A phenylalanine on a helix, with leucine, isoleucine and valine side chains nearby, marks a hydrophobic site on the DUF86 domain-containing protein from Spirochaetota. The site also takes in an arginine, an acidic stretch and a separate pair of phenylalanines. The binder is an antibody Fv. All structures and effects on binding described here are computed predictions, not measurements.

Target sequence: MEIIFNKIESIKRCLKRIREEYQDDEKNLFNFTKQDSIILNLQRACELTIDIGNYIIAKNQYETPKTSRDVFEILAQQGVVSKDISVKLQRMVGFRNLAVHDYQELDIEILKSVIQNHLKDFEHYETQILTFIQKQ

Starting design: VH: EVQLVQSGAEVKKPGASVKVSCKASGYDIEDTALYWVRQAPGQGLEWIGEIFQILDFLNFNEKFKSRATLTVDTSTSTAYLELSSLRSEDTAVYYCARSYGLEYWGQGTLVTVSS VL: DIQMTQSPSSLSASVGDRVTITCKASQNLFYGVAWFQQKPGKAPKGLIRSANTLLSGVPSRFSGSGSGTDFTLTISSLQPEDFATYYCQQRFDSNKTFGQGTKVEIK

Co-folded model of the target and the binder:
């Protein structure tokens, strides 16, 4: 229980850092230090969502996931999260895996779109996880 | 062996639409961005737009935003550029290209717009 | 709209020459410039991203420099396969504007 709350607070700090580095100013995305900080915090947020999912799967003795993406599929099948959030986080993990390897080749407009449109998917995940925990 | 194979040359009349296809093989088309560039005969390069299907990302040069549509059909591993309200100045070779990671280009599709 | 002015529009050079192509932007782009090579009848090929980052598989004789408004592509020792047209591209905004091109011809 306290483990999940601590991980959710860590996701919130990652998202806050990303927004602080971007500051709604696309010029900041051309600063290599800020760009590195954004990618690192995005990677960290993704890892934390997987960690929360694995904890819930193990605690509730759900089917063991074969991949990181399976974590979200199992959570949706068990009603922990919506199918919509499962799909969006599976896609974000896929993007994170690409970005970690070659993020300097990333079109800045794609990174901008992730910040503007997809950080909220982490927040929706947090809400659905908290709702699940409160219901037992 | 990543490949991008485009549809064949097209001849269109002014006011018509054209839909150019770009079939990807050797990788999952959802996993990278695809972008479109055109080149009129004897002219330079002009960027049209970009699609990254996994993130629902679309981006357009403002010049084309009202007339261009980019889509991806993941079941056939094919991207499409549709350009409507064609004019003679739209006569060009149209290229698709994979961005992010190793760069690959389609062979080009000549679209000719003439009365 | 961001304007990209390339110079020269064409040049003649010999194998072994040092070739310099410039691209001037109408506003500060920071590092947001790419360079492309295109041979007749072929699709373009990326050379450089972020003003000075050489793409994988591109020979080390190619280099990029500059930031802000003034950018340069340099070929340190021109090879027979380098006779082509070269384009800069701004990647700062959604328009991704190309320069007009520089044709490098054999002397």

Heavy- and light-chain residues carry the prefixes H: and L:, numbered sequentially along each chain, and target residues have no prefix. Initially, CDR-H2 covers that first phenylalanine, F95, with H:F52 and H:L55. Light-chain aromatics meet F30 and F32, while L:R91 and L:K96 form salt bridges with D107. Each trial is made from and compared with the reference, the best design so far.

## Trial 1: L:Y31

L:Y31→M in CDR-L1 lowers predicted affinity. The tyrosine rests against F32, whereas methionine finds no stable contact, suggesting that a ring suits this aromatic patch better. Elsewhere, H:Y100 loses its hydrogen bonds to the backbone of L98 and D102. The starting design remains the reference.

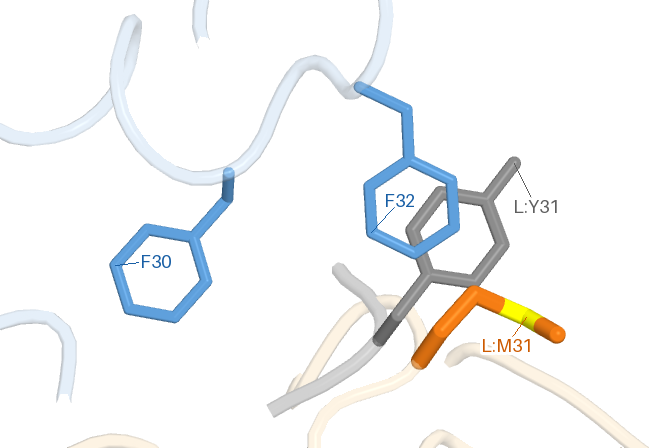
L:Y31→M beside F30 and F32, with the old side chain gray, the new one orange and target residues blue. Dashes in these pictures mark polar contacts in a single prediction; the text goes by what most predictions agree on, which may be fewer bonds.

## Trial 2: H:L55

With H:L55→W in CDR-H2, predicted affinity falls sharply. Leucine fits against F95 and V114, and its backbone hydrogen-bonds to H118. The mutant cannot be placed reliably on the target, perhaps because the indole is too large for this space, and leucine stays.

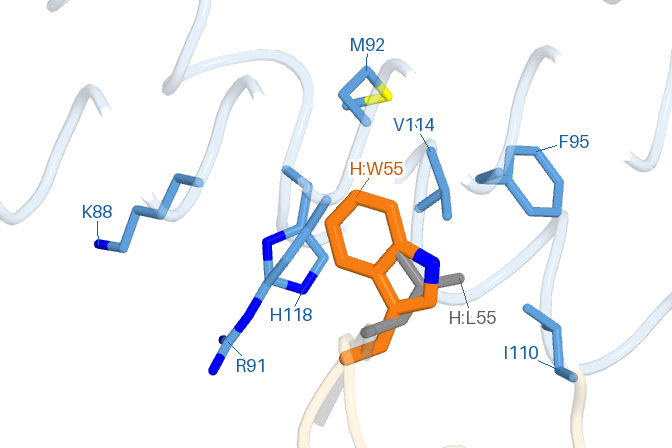
H:L55→W among R91, F95, V114 and H118.

## Trial 3: H:E50, H:I54, L:F30, L:D93

Combining H:E50→K and H:I54→T in CDR-H2, L:F30→Y in CDR-L1 and L:D93→F in CDR-L3 reduces predicted affinity. The lysine replaces a like-charge approach to D107 with salt bridges to D107 and E109. However, the binder shifts: H:F52 leaves F95, H:L55 leaves V114, and L:Y30 keeps K27 but not F30. The lost hydrophobic packing may outweigh the better charge pairing, though no single mutation can be blamed. None is kept.

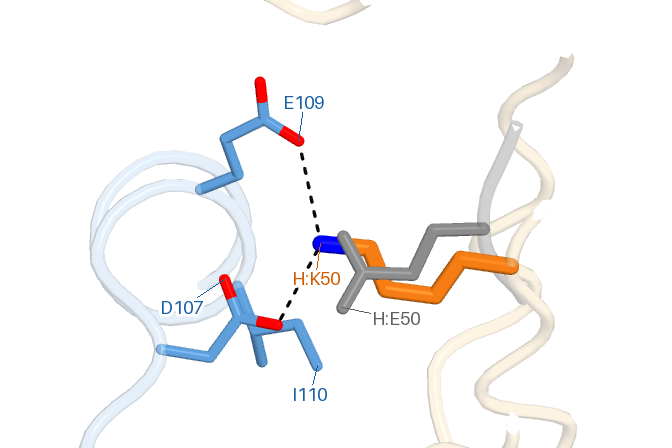
H:E50→K near D107, E109 and I110.

## Trial 4: H:F52, H:F57, H:N59, L:L29

H:F52→L, H:F57→R and H:N59→D in CDR-H2, together with L:L29→F in CDR-L1, cause a steep fall in predicted affinity and are discarded. No dependable complex emerges. In the reference, H:F52 covers F95, L98 and I110, and H:F57 covers E109, I110 and S113, so removing both rings is a plausible cause.

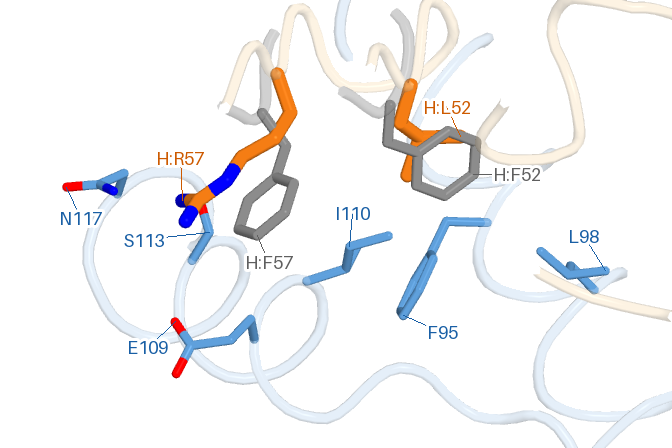
H:F57→R and H:F52→L with F95, L98, E109, I110 and S113.

## Trial 5: L:G32

L:G32→A in CDR-L1 raises predicted affinity. Glycine scarcely reaches F30, whereas alanine sits against it, probably filling a small gap with its methyl group. Elsewhere, H:D31 gains contact with L98 and H:Y100 loses its hydrogen bond to the D102 backbone. This design becomes the reference.

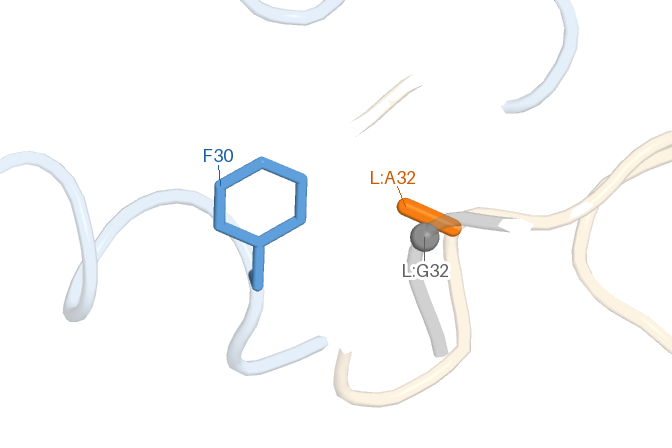
L:G32→A next to F30.

## Trial 6: H:D56

H:D56→E in CDR-H2 leaves predicted affinity essentially unchanged. Both acids form a salt bridge with R91. The longer glutamate also lies along the arginine, apparently to little effect, and the reference keeps aspartate.

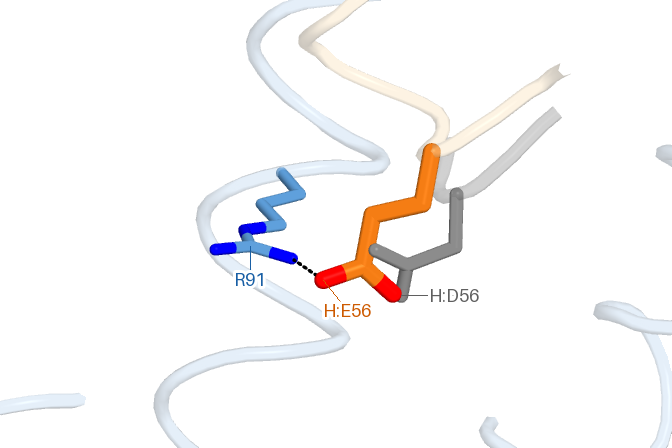
H:D56→E beside R91.

## Trial 7: H:F57, L:F30, L:Y31, L:R49

When H:F57→G in CDR-H2 joins L:F30→Y and L:Y31→F in CDR-L1 and L:R49→K in the framework, predicted affinity drops steeply. The mutant's placement is uncertain, so only the old contacts offer clues. Glycine removes the ring covering I110, phenylalanine lacks the hydroxyl for L:Y31's hydrogen bond to Q35, and lysine may not reproduce the arginine's bonds to D102 and the Q104 backbone. The reference stands.

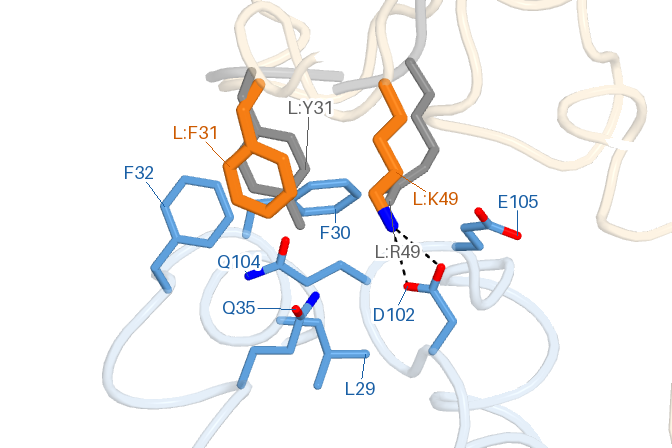
L:Y31→F and L:R49→K with F30, F32, Q35, D102, Q104 and E105.

## Trial 8: H:Y100

After H:Y100→N in CDR-H3, predicted affinity is about the same. Tyrosine lies against E105 and L106, which asparagine only grazes, and the H:G101 backbone loses its hydrogen bond to E105. This ring therefore seems to contribute little overall. The mutation is not adopted here.

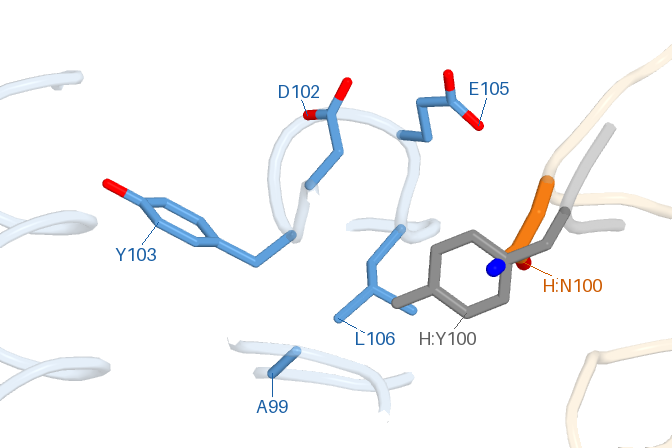
H:Y100→N near D102, E105 and L106.

## Trial 9: H:I54

With H:I54→L in CDR-H2, predicted affinity rises. Leucine preserves the contacts with R91 and G94 and also reaches F95, although H:L55 loses V114. Since the two side chains are isomers, the gain probably reflects shape, with the branch moved farther from the backbone. The mutation enters the reference.

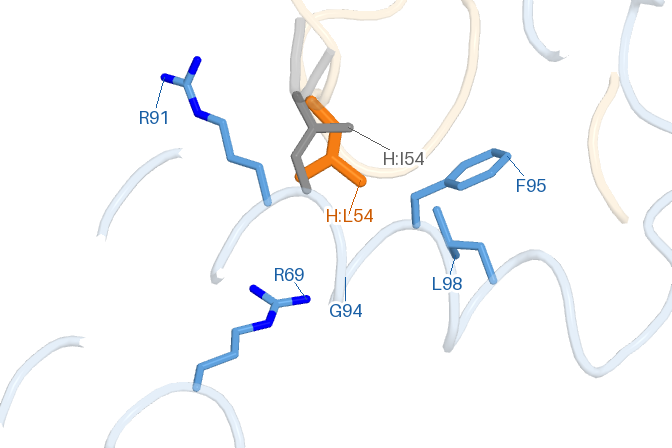
H:I54→L against R91, G94 and F95.

## Trial 10: H:T32

H:T32→H in CDR-H1 makes no appreciable difference to predicted affinity. Neither side chain holds a contact with the target, and the loss of H:Y100's hydrogen bond to the L98 backbone has no evident cost. Threonine stays.

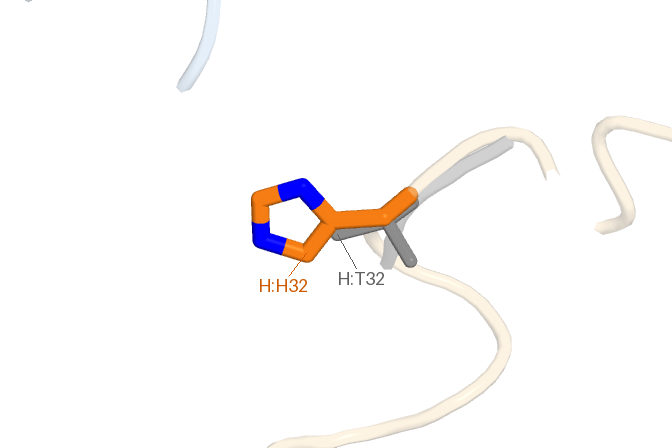
H:T32→H, with no target residue close enough to be drawn.

## Trial 11: H:L55, H:G101, L:Y31, L:R91

Together, H:L55→S in CDR-H2, H:G101→R in CDR-H3, L:Y31→T in CDR-L1 and L:R91→K in CDR-L3 greatly lower predicted affinity. Serine keeps the backbone hydrogen bond to H118 but gives up F95, while threonine loses F30 and Q35 and merely brushes F32. A new salt bridge from H:R101 to D102 apparently cannot make up for the reduced cover on both aromatic patches. The set is dropped.

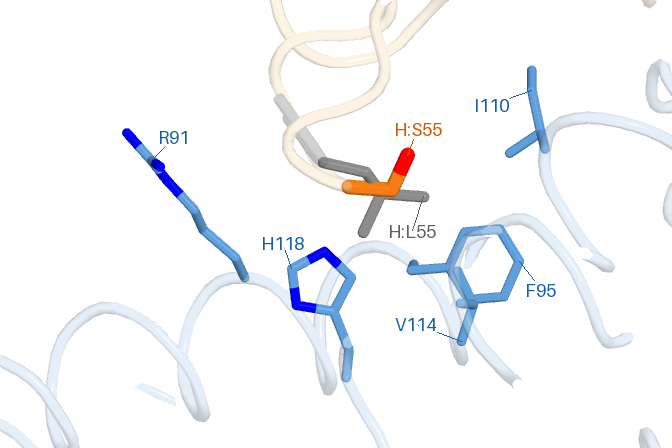
H:L55→S among R91, F95, V114 and H118.

## Trial 12: L:Y31

L:Y31→W in CDR-L1 holds predicted affinity level. Tryptophan retains F30 and F32, adds I108, and trades the hydrogen bond with Q35 for one to the F30 backbone. Either ring appears to serve, and tyrosine remains in the reference.

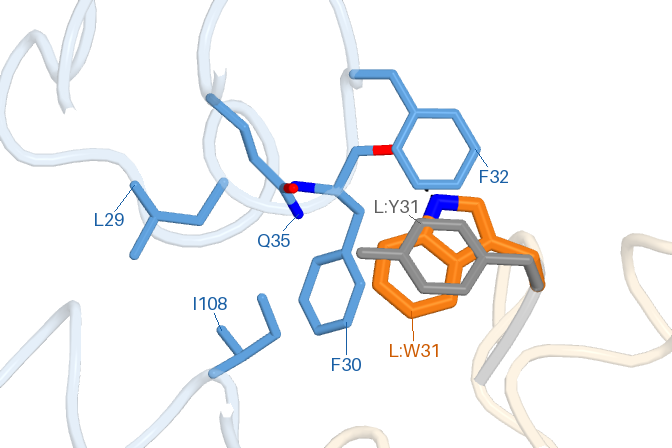
L:Y31→W with F30, F32, Q35 and I108.

## Trial 13: H:D31, H:D56, H:Y100, L:D93

Combining H:D31→N in CDR-H1, H:D56→E in CDR-H2, H:Y100→N in CDR-H3 and L:D93→G in CDR-L3 raises predicted affinity. H:N31 settles against L98, H:E56 against R91 and the unchanged L:S94 against E109, although hydrogen bonds to L98, D102, E105 and H118 disappear. H:D56→E and H:Y100→N are each neutral alone on an earlier reference. Removing the other two aspartates may therefore help, perhaps by easing repulsion from the acidic stretch, but neither change is tested separately. All four are carried forward.

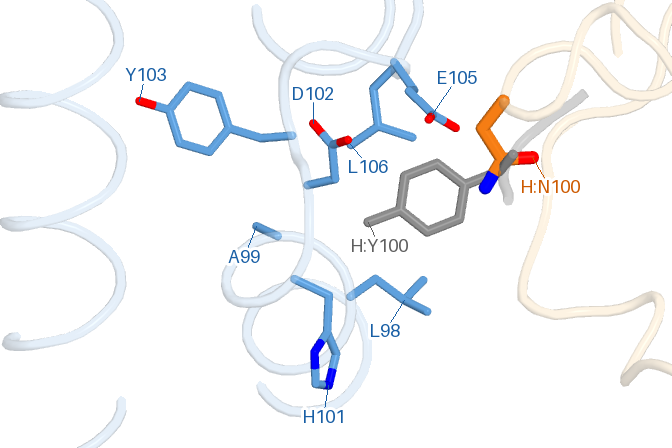
H:Y100→N near L98, D102, E105 and L106.

## Trial 14: H:N100

H:N100→R in CDR-H3 leaves predicted affinity much as it is. Arginine touches E105 as asparagine does, without forming a salt bridge. The hydrogen bond from the H:G101 backbone to E105 returns with no clear benefit, and asparagine is retained.

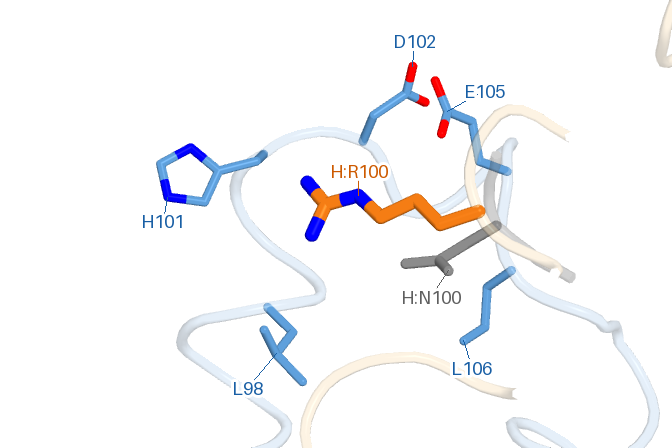
H:N100→R beside D102, E105 and L106.

## Trial 15: H:E50

With H:E50→V in CDR-H2, predicted affinity falls. Glutamate touches D107 despite their like charges, whereas valine makes no lasting contact, and L:S94 loses E109. Lost packing may matter, but the contacts do not fully explain why an acid is preferred here. Glutamate stays.

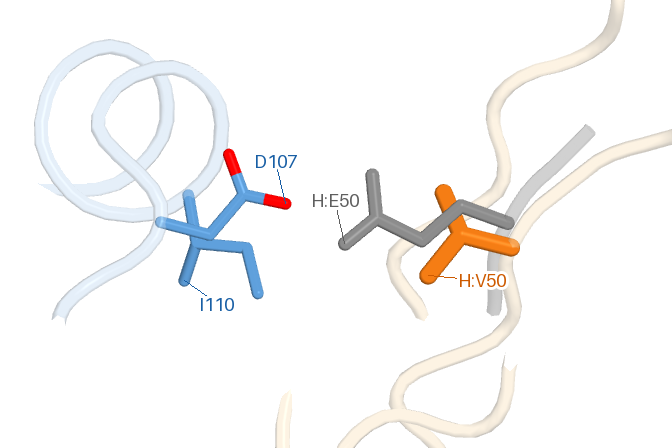
H:E50→V near D107 and I110.

## Trial 16: H:A33, H:F52, H:N100, L:Y31

H:A33→G in CDR-H1, H:F52→Y in CDR-H2, H:N100→D in CDR-H3 and L:Y31→F in CDR-L1 bring a large fall in predicted affinity. H:Y52 loses L98, H:D100 puts a negative charge beside E105, and L:F31 keeps its aromatic neighbours but lacks the hydrogen bond to Q35. Any of these could contribute, and the set is not kept.

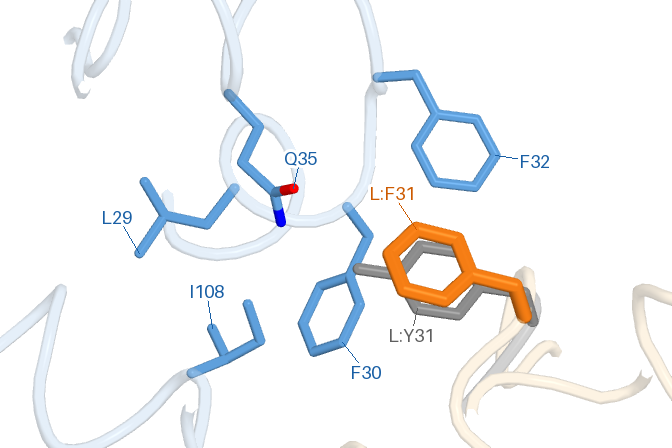
L:Y31→F with F30, F32 and Q35.

## The resulting design

The best design is that of trial 13, with a predicted affinity far above the start and a confidently modelled interface. It carries H:D31→N, H:I54→L, H:D56→E, H:Y100→N, L:G32→A and L:D93→G.

Final design: VH: EVQLVQSGAEVKKPGASVKVSCKASGYDIENTALYWVRQAPGQGLEWIGEIFQLLEFLNFNEKFKSRATLTVDTSTSTAYLELSSLRSEDTAVYYCARSNGLEYWGQGTLVTVSS VL: DIQMTQSPSSLSASVGDRVTITCKASQNLFYAVAWFQQKPGKAPKGLIRSANTLLSGVPSRFSGSGSGTDFTLTISSLQPEDFATYYCQQRFGSNKTFGQGTKVEIK

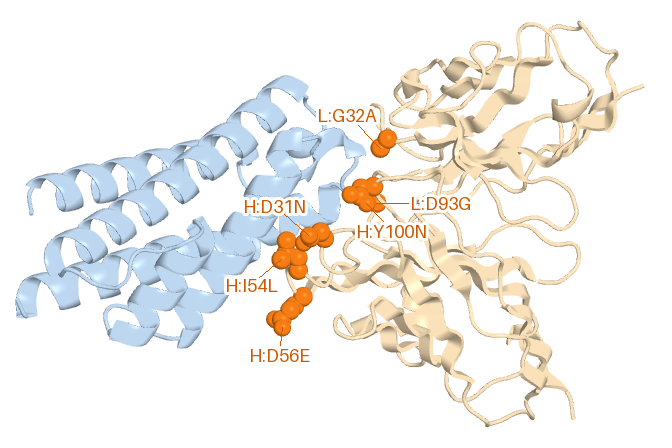
The final complex, with the target pale blue, the binder pale orange and side chains that differ from the start as orange spheres.

The predictions favor close hydrophobic cover of two patches. Around F95, L98 and I110, this comes from H:F52, H:F57, H:L54 and H:L55, with leucine preferred to isoleucine at H:54. Around F30 and F32, it comes from L:F30, L:F92, a small alanine at L:32, and a ring able to hydrogen-bond at L:31, either tyrosine or tryptophan.

Charge pairs border these patches: either acid at H:56 meets R91, L:K96 meets D107, and L:R49 meets E105. Glutamate is favored over valine at H:50, while H:100 accepts tyrosine, asparagine or arginine. The predictions argue against tryptophan at H:55 and methionine at L:31. Less certainly, since the evidence comes from combined mutations, they also disfavor replacing the CDR-H2 phenylalanines, placing an acid beside E105, and gaining salt bridges at the expense of hydrophobic packing.